The binder covered a patch of strands and loops on a gp53-like domain-containing protein from Pseudomonas aeruginosa. A stretch rich in small side chains left its backbone open to hydrogen bonding, with tyrosines and a few charged residues nearby. The binder was an antibody Fv, numbered here sequentially along each chain. Every structure and outcome described was computed, and nothing was measured.

Target sequence: CQSGVWQQLGAGDLAVFGDDGYTKLPSGLIIQWGSKAVSGAAVTTVPLPMCFPIRLFSATASLEIAGYAGNASERYISGSSNCSITFTTYNNIGRVAYMAIGY

Starting design: VH: DVQLVESGGGLVQPGGSRKLSCSASGFSISKDIMHWVRQAPEKGLEWVAYILPVRGTAYYADTVKGRFTISRDDPKNTLFLQMTSLRSEDTAMYYCVRQPPEDEPPGGYFWGQGTTLTVSS VL: DIVMTQATSSVPVTPGESVSISCRSSKSLSYEDEPPPLYWFLQRPGQSPQLLIYRASNRASGVPDRFSGSGSGTAFTLTISRLEAEDVGVYYCMQNYSNPITFGAGTKLELK

At the start, heavy-chain CDR-H2 lay against target E74, Y76, T88 and Y90, while CDR-H3 followed target A41 to V43. Light-chain CDR-L1 formed salt bridges with target K36 and R95, and CDR-L3 reached target A41, N91 and I93. Each step was compared with the current lead, initially this design.

The first step, heavy-chain P101->T + light-chain Y97->D, was expected to hurt. The CDR-H3 proline had rested on target V43 and the CDR-L3 tyrosine on target I93, but the variant could not be placed reliably. A carboxylate beside isoleucine may have been unfavorable, although either substitution could have been responsible.

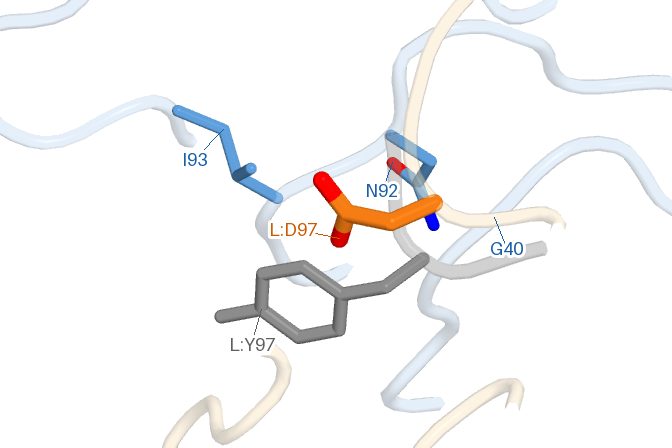
Light-chain Y97->D near target G40 and I93, with the old side chain gray, the new one orange and target residues blue. Each close-up shows one of several predicted models, with close polar atoms joined by dashes; the discussion ignores those that don't recur across predictions.

Heavy-chain P101->N made the design more likely to bind, by the model. Asparagine kept the contact with target V43 and added a hydrogen bond to target T45, which proline's ring could not offer. Nearby heavy-chain D103 also bonded to the target T45 backbone, suggesting that the loop fitted the strand more closely. This variant became the current lead.

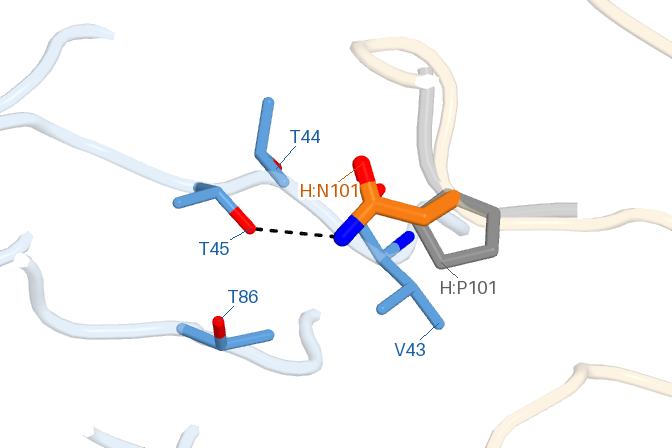
Heavy-chain P101->N beside target V43, T44 and T45.

Light-chain Y31->F + P37->F, both in CDR-L1, lowered the predicted chance of binding. F31 kept the tyrosine's contacts and reached target R95, while F37 pressed against target S39, which proline had only grazed. However, light-chain R55 lost its hydrogen bonds to that serine. The added ring may have displaced a better-suited polar partner, and the pair was dropped.

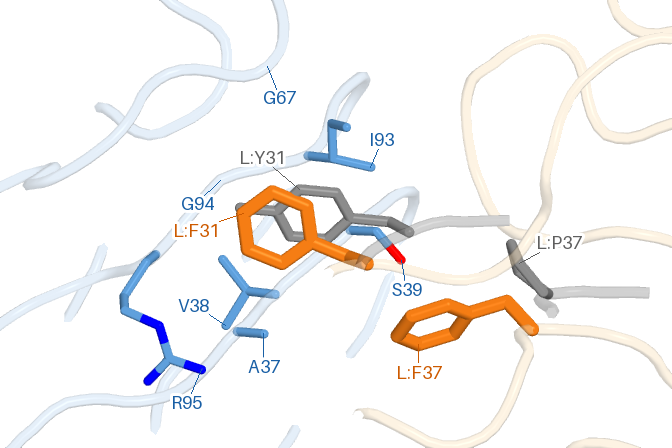
Light-chain Y31->F + P37->F near target A37, S39, I93 and R95.

Heavy-chain R55->N left the prediction about the same. In the current lead, this CDR-H2 arginine leaned on target Y76 without its original salt bridge to target E74. Asparagine kept the tyrosine contact and added a hydrogen bond to it, so a shorter, neutral side chain seemed adequate. With no gain, arginine stayed.

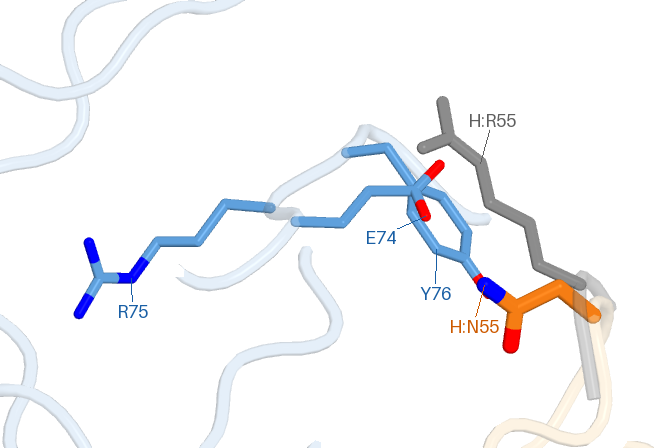
Heavy-chain R55->N beside target E74 and Y76.

Heavy-chain T57->I was expected neither to help nor to hurt. The CDR-H2 threonine by now only brushed target E74, whereas isoleucine lay against target Y90. An aliphatic side chain suits an aromatic ring, but the contact brought no evident advantage and was not kept.

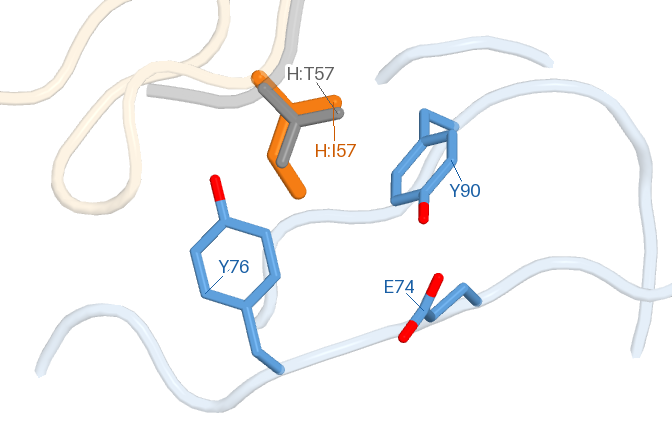
Heavy-chain T57->I near target E74, Y76 and Y90.

With heavy-chain T57->I + light-chain S98->F, the modelled chance of binding again held steady. Isoleucine met target Y90 as before. In CDR-L3, a serine that had hardly reached target N91 gave way to a ring against target Y68 and I93. This extra hydrophobic contact did not displace the current lead.

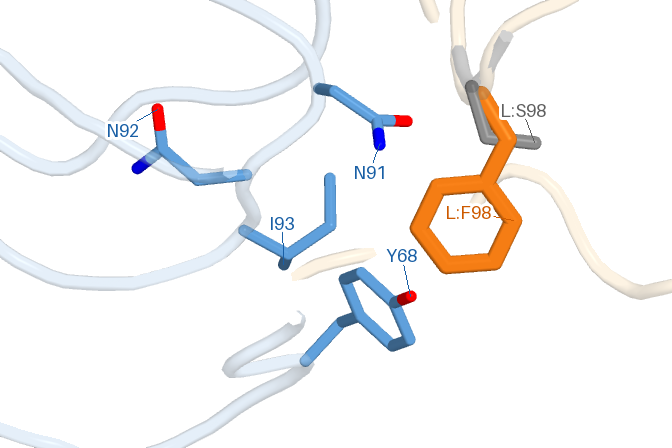
Light-chain S98->F near target Y68, N91 and I93.

Light-chain Y31->N + E32->Q made little difference to predicted binding. N31 traded the tyrosine's contacts with target A37 and G94 for contact with target S39 and a hydrogen bond to the target V38 backbone. Neutral Q32 gave up the salt bridge to target R95, while heavy-chain D103 gained one to target K36. Gains and losses may have balanced, and the lead stood.

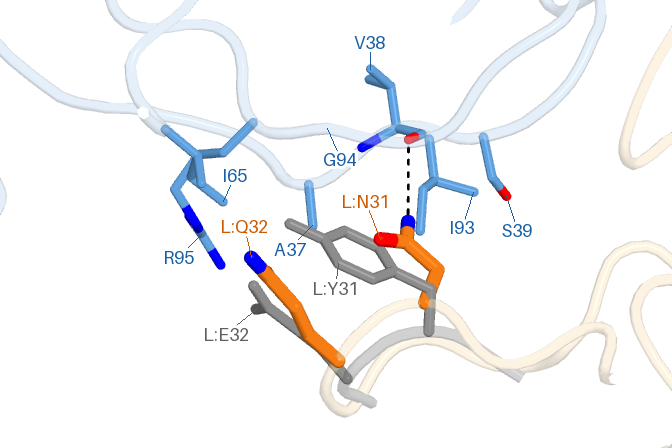
Light-chain Y31->N + E32->Q near target A37, V38, S39 and R95.

Heavy-chain L52->E + T57->S was about as likely to bind as the current lead, by the model. The CDR-H2 leucine had touched target T88 and Y90, but glutamate kept only the former, and S57 found no lasting partner. Heavy-chain P53 also lost its backbone hydrogen bond to target Y76. Light-chain Y31 gained a bond to the target R95 backbone, perhaps compensating. Neither substitution was retained.

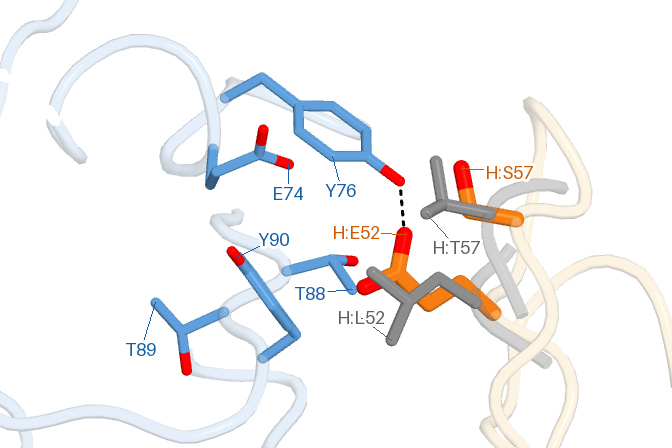
Heavy-chain L52->E + T57->S near target E74, T88 and Y90.

Heavy-chain D103->S + light-chain Y97->F was expected to help. In CDR-H3, serine preserved the hydrogen bond to the target T45 backbone and nestled against that residue, while heavy-chain E102 gained a bond to target T44. F97 stayed on target I93 but lost the tyrosine's contacts with target S39 and G40. A small, neutral side chain may have suited the threonine-rich strand, though neither substitution was tested alone. Both entered the current lead.

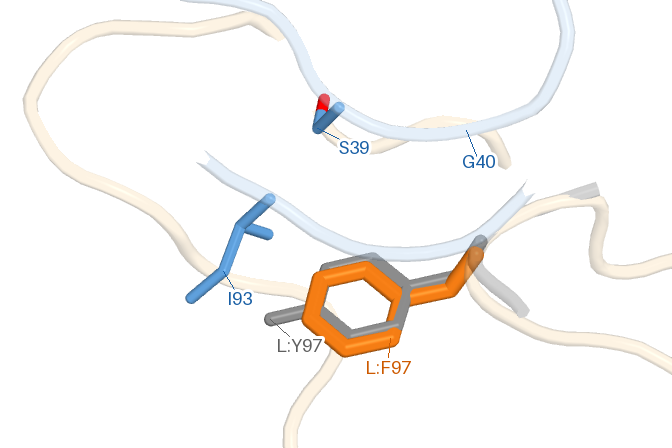
Light-chain Y97->F near target S39, G40 and I93.

The reversion heavy-chain N101->P made binding less likely, by the model. Proline held on to target V43 but lost the contact with target T44 and the hydrogen bond to target T45. Heavy-chain E102 lost its bond to target T44 as well. This supported the inference that asparagine helped align CDR-H3 with the strand, and N101 remained.

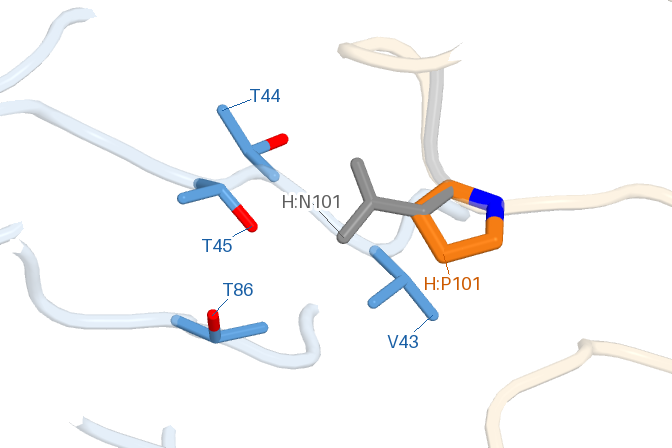
Heavy-chain N101->P beside target V43, T44 and T45.

Heavy-chain Q99->Y was expected to hurt badly. The CDR-H3 glutamine had hydrogen-bonded to the target A41 backbone, whereas tyrosine merely lay against target A42. The bonds from heavy-chain T57 to target E74 and from heavy-chain E102 to target T44 also disappeared. A rigid ring probably could not replace a slender amide so close to the target backbone, and glutamine was kept.

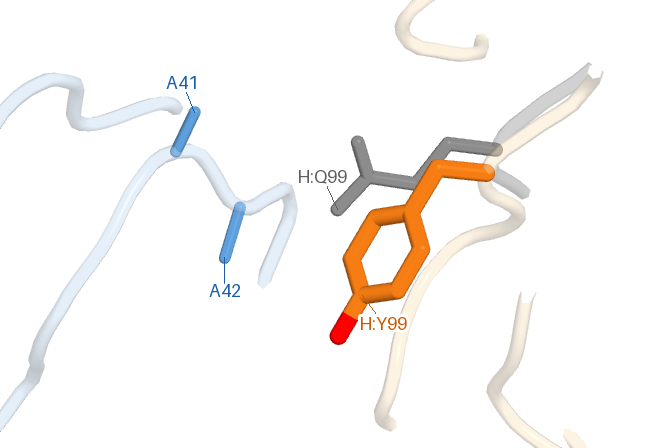
Heavy-chain Q99->Y beside target A41 and A42.

Heavy-chain I33->R + R55->T left the design far less likely to bind, by the model. I33, in CDR-H1, had covered target A41, A42 and V43, and R55 had regained its salt bridge to target E74. No dependable arrangement emerged for the variant, which was discarded. A long, charged side chain on that nonpolar patch was a plausible cause, but the arginine lost at position 55 could also have mattered.

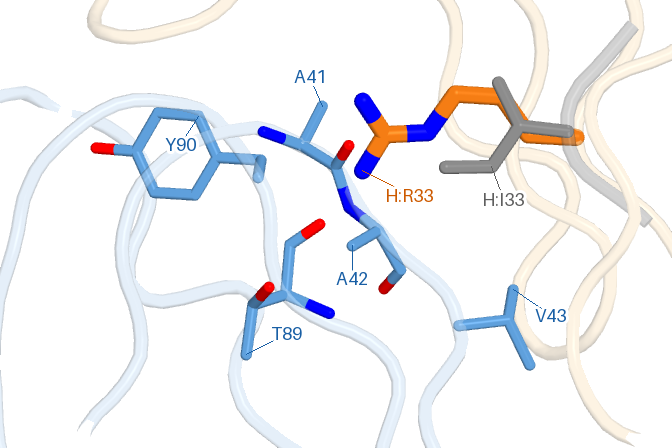
Heavy-chain I33->R near target A41, A42 and V43, with the variant laid onto the earlier design's pose.

Heavy-chain Y50->P + light-chain S98->F raised the predicted chance of binding. At the base of CDR-H2, tyrosine had touched target A41, whereas proline met target Y90. F98, like the serine before it, only skimmed target N91. Heavy-chain L52 gained contact with target Y76, light-chain F97 with target S39, and light-chain Y31 bonded to the target R95 backbone. Removing the bulky tyrosine may have let the loops settle, but Y50->P was never tested alone. The pair was carried into the current lead.

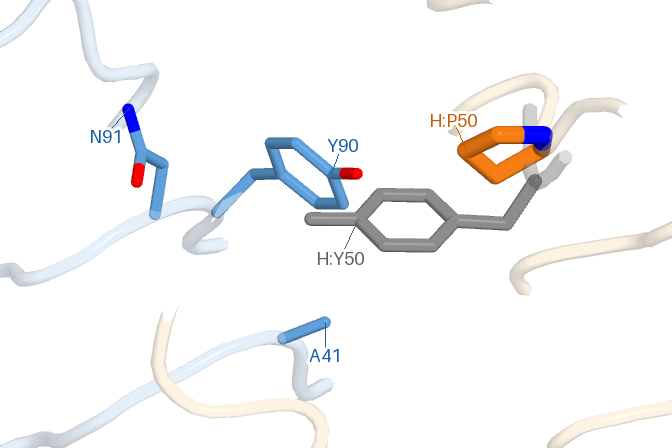
Heavy-chain Y50->P near target A41, Y90 and N91.

For heavy-chain L52->N + light-chain F97->Y, predicted binding fell sharply. Leucine now spanned target E74, Y76, T88 and Y90, of which asparagine retained only T88. Heavy-chain I33 also lost target A41, although light-chain Y97 added contact with target I93. Leucine may have grown more important since the earlier, tolerated glutamate, but the paired substitutions left this uncertain. The lead was unchanged.

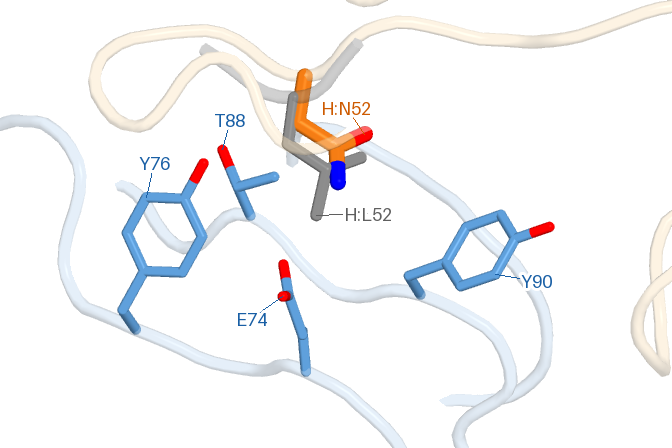
Heavy-chain L52->N among target E74, Y76, T88 and Y90.

Light-chain E34->V + P35->Q had no clear effect on modelled binding. In CDR-L1, valine kept the glutamate's contact with target A37 but lost target V38 and the salt bridge to target K36. Q35 made no persistent contact where proline had grazed target S39. The salt bridge thus seemed dispensable, perhaps because water competes for exposed charges. The pair was not adopted.

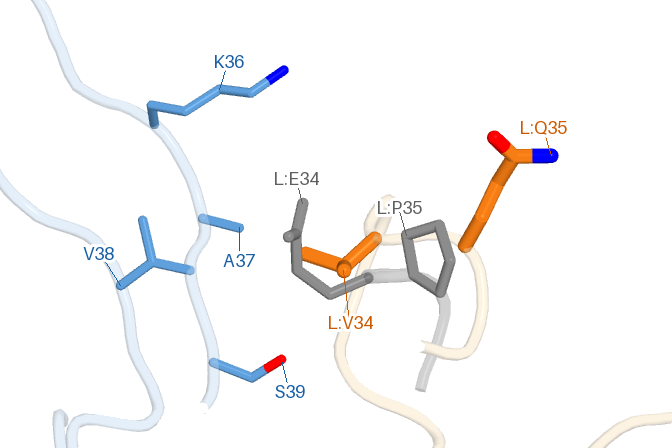
Light-chain E34->V + P35->Q near target K36, A37, V38 and S39.

Heavy-chain N101->G + light-chain F97->Y was expected to hurt. Without a side chain, G101 scarcely reached target V43 and lost target T44 and T45. Y97 again added target I93 to its contact with target S39. The decline fitted the earlier evidence for asparagine, though the tyrosine could have contributed, and both substitutions were set aside.

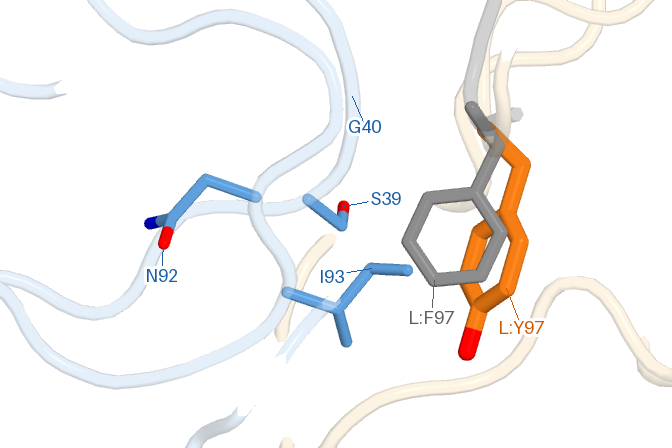
Light-chain F97->Y near target S39, G40 and I93.

Light-chain N99->S left the design about equally likely to bind, by the model. Like asparagine, this CDR-L3 serine hydrogen-bonded to target Y90 and used its backbone to bond to target N91. Light-chain R55 and N96 lost some hydrogen bonding elsewhere, without evident cost. Either small polar residue appeared to serve, and asparagine stayed.

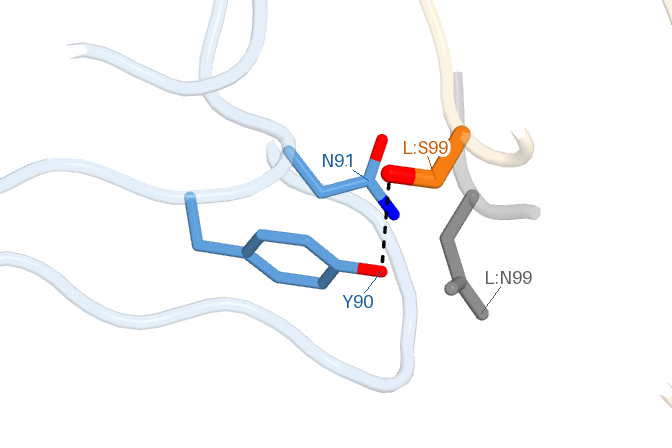
Light-chain N99->S beside target Y90 and N91.

Heavy-chain R55->G + light-chain N96->E was expected to hurt severely. The arginine had engaged target E74 and Y76, while the CDR-L3 asparagine had bonded to the target A41 backbone through both its side chain and its own backbone. The variant had no trustworthy placement and was rejected. Glutamate is longer, charged and unable to donate a side-chain hydrogen bond, which may have spoiled that fit, although glycine could also have loosened CDR-H2.

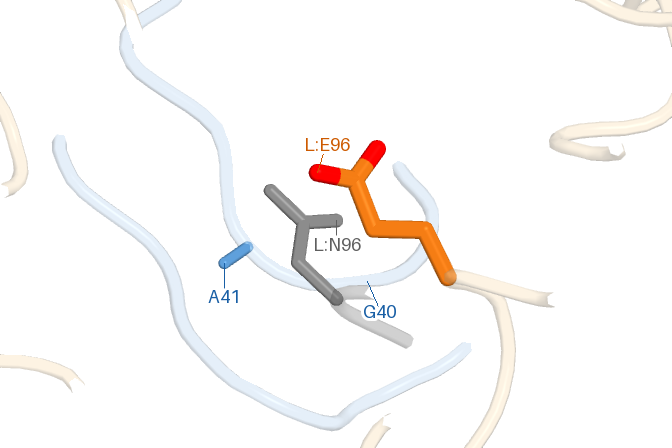
Light-chain N96->E beside target G40 and A41.

The best design overall carried heavy-chain Y50->P + P101->N + D103->S and light-chain Y97->F + S98->F. By the model, it was far more likely to bind than the starting design, although its predicted interface was only moderately confident.

Final design: VH: DVQLVESGGGLVQPGGSRKLSCSASGFSISKDIMHWVRQAPEKGLEWVAPILPVRGTAYYADTVKGRFTISRDDPKNTLFLQMTSLRSEDTAMYYCVRQPNESEPPGGYFWGQGTTLTVSS VL: DIVMTQATSSVPVTPGESVSISCRSSKSLSYEDEPPPLYWFLQRPGQSPQLLIYRASNRASGVPDRFSGSGSGTAFTLTISRLEAEDVGVYYCMQNFFNPITFGAGTKLELK

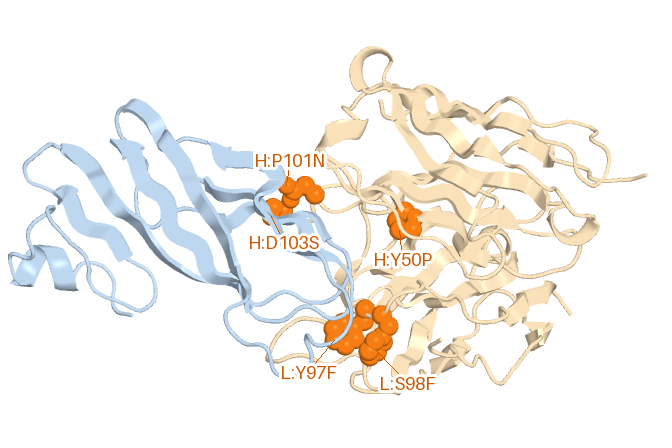
The whole final complex, with the target pale blue, the binder pale orange and side chains that differ from the start shown as orange spheres.

For this target, the predictions favored a close fit along target A41 to T45. The clearest preferences were for amides: heavy-chain N101 against target T45 and heavy-chain Q99 against the target A41 backbone. Evidence from paired substitutions also pointed to asparagine at light-chain 96, a nonpolar side chain at heavy-chain 33 and, less consistently, leucine at heavy-chain 52 between target Y76 and Y90. Heavy-chain S103 with light-chain F97, and heavy-chain P50 with light-chain F98, were favored only as pairs.

The salt bridges to target K36 and R95 appeared individually expendable, light-chain 99 accepted either small polar residue, and extra hydrophobic contact at heavy-chain 57 brought no predicted gain. The predictions argued against proline at heavy-chain 101 and tyrosine at heavy-chain 99 and, more tentatively, against glycine at heavy-chain 101, added bulk beside target S39, and new charges facing target A41 to V43 or I93.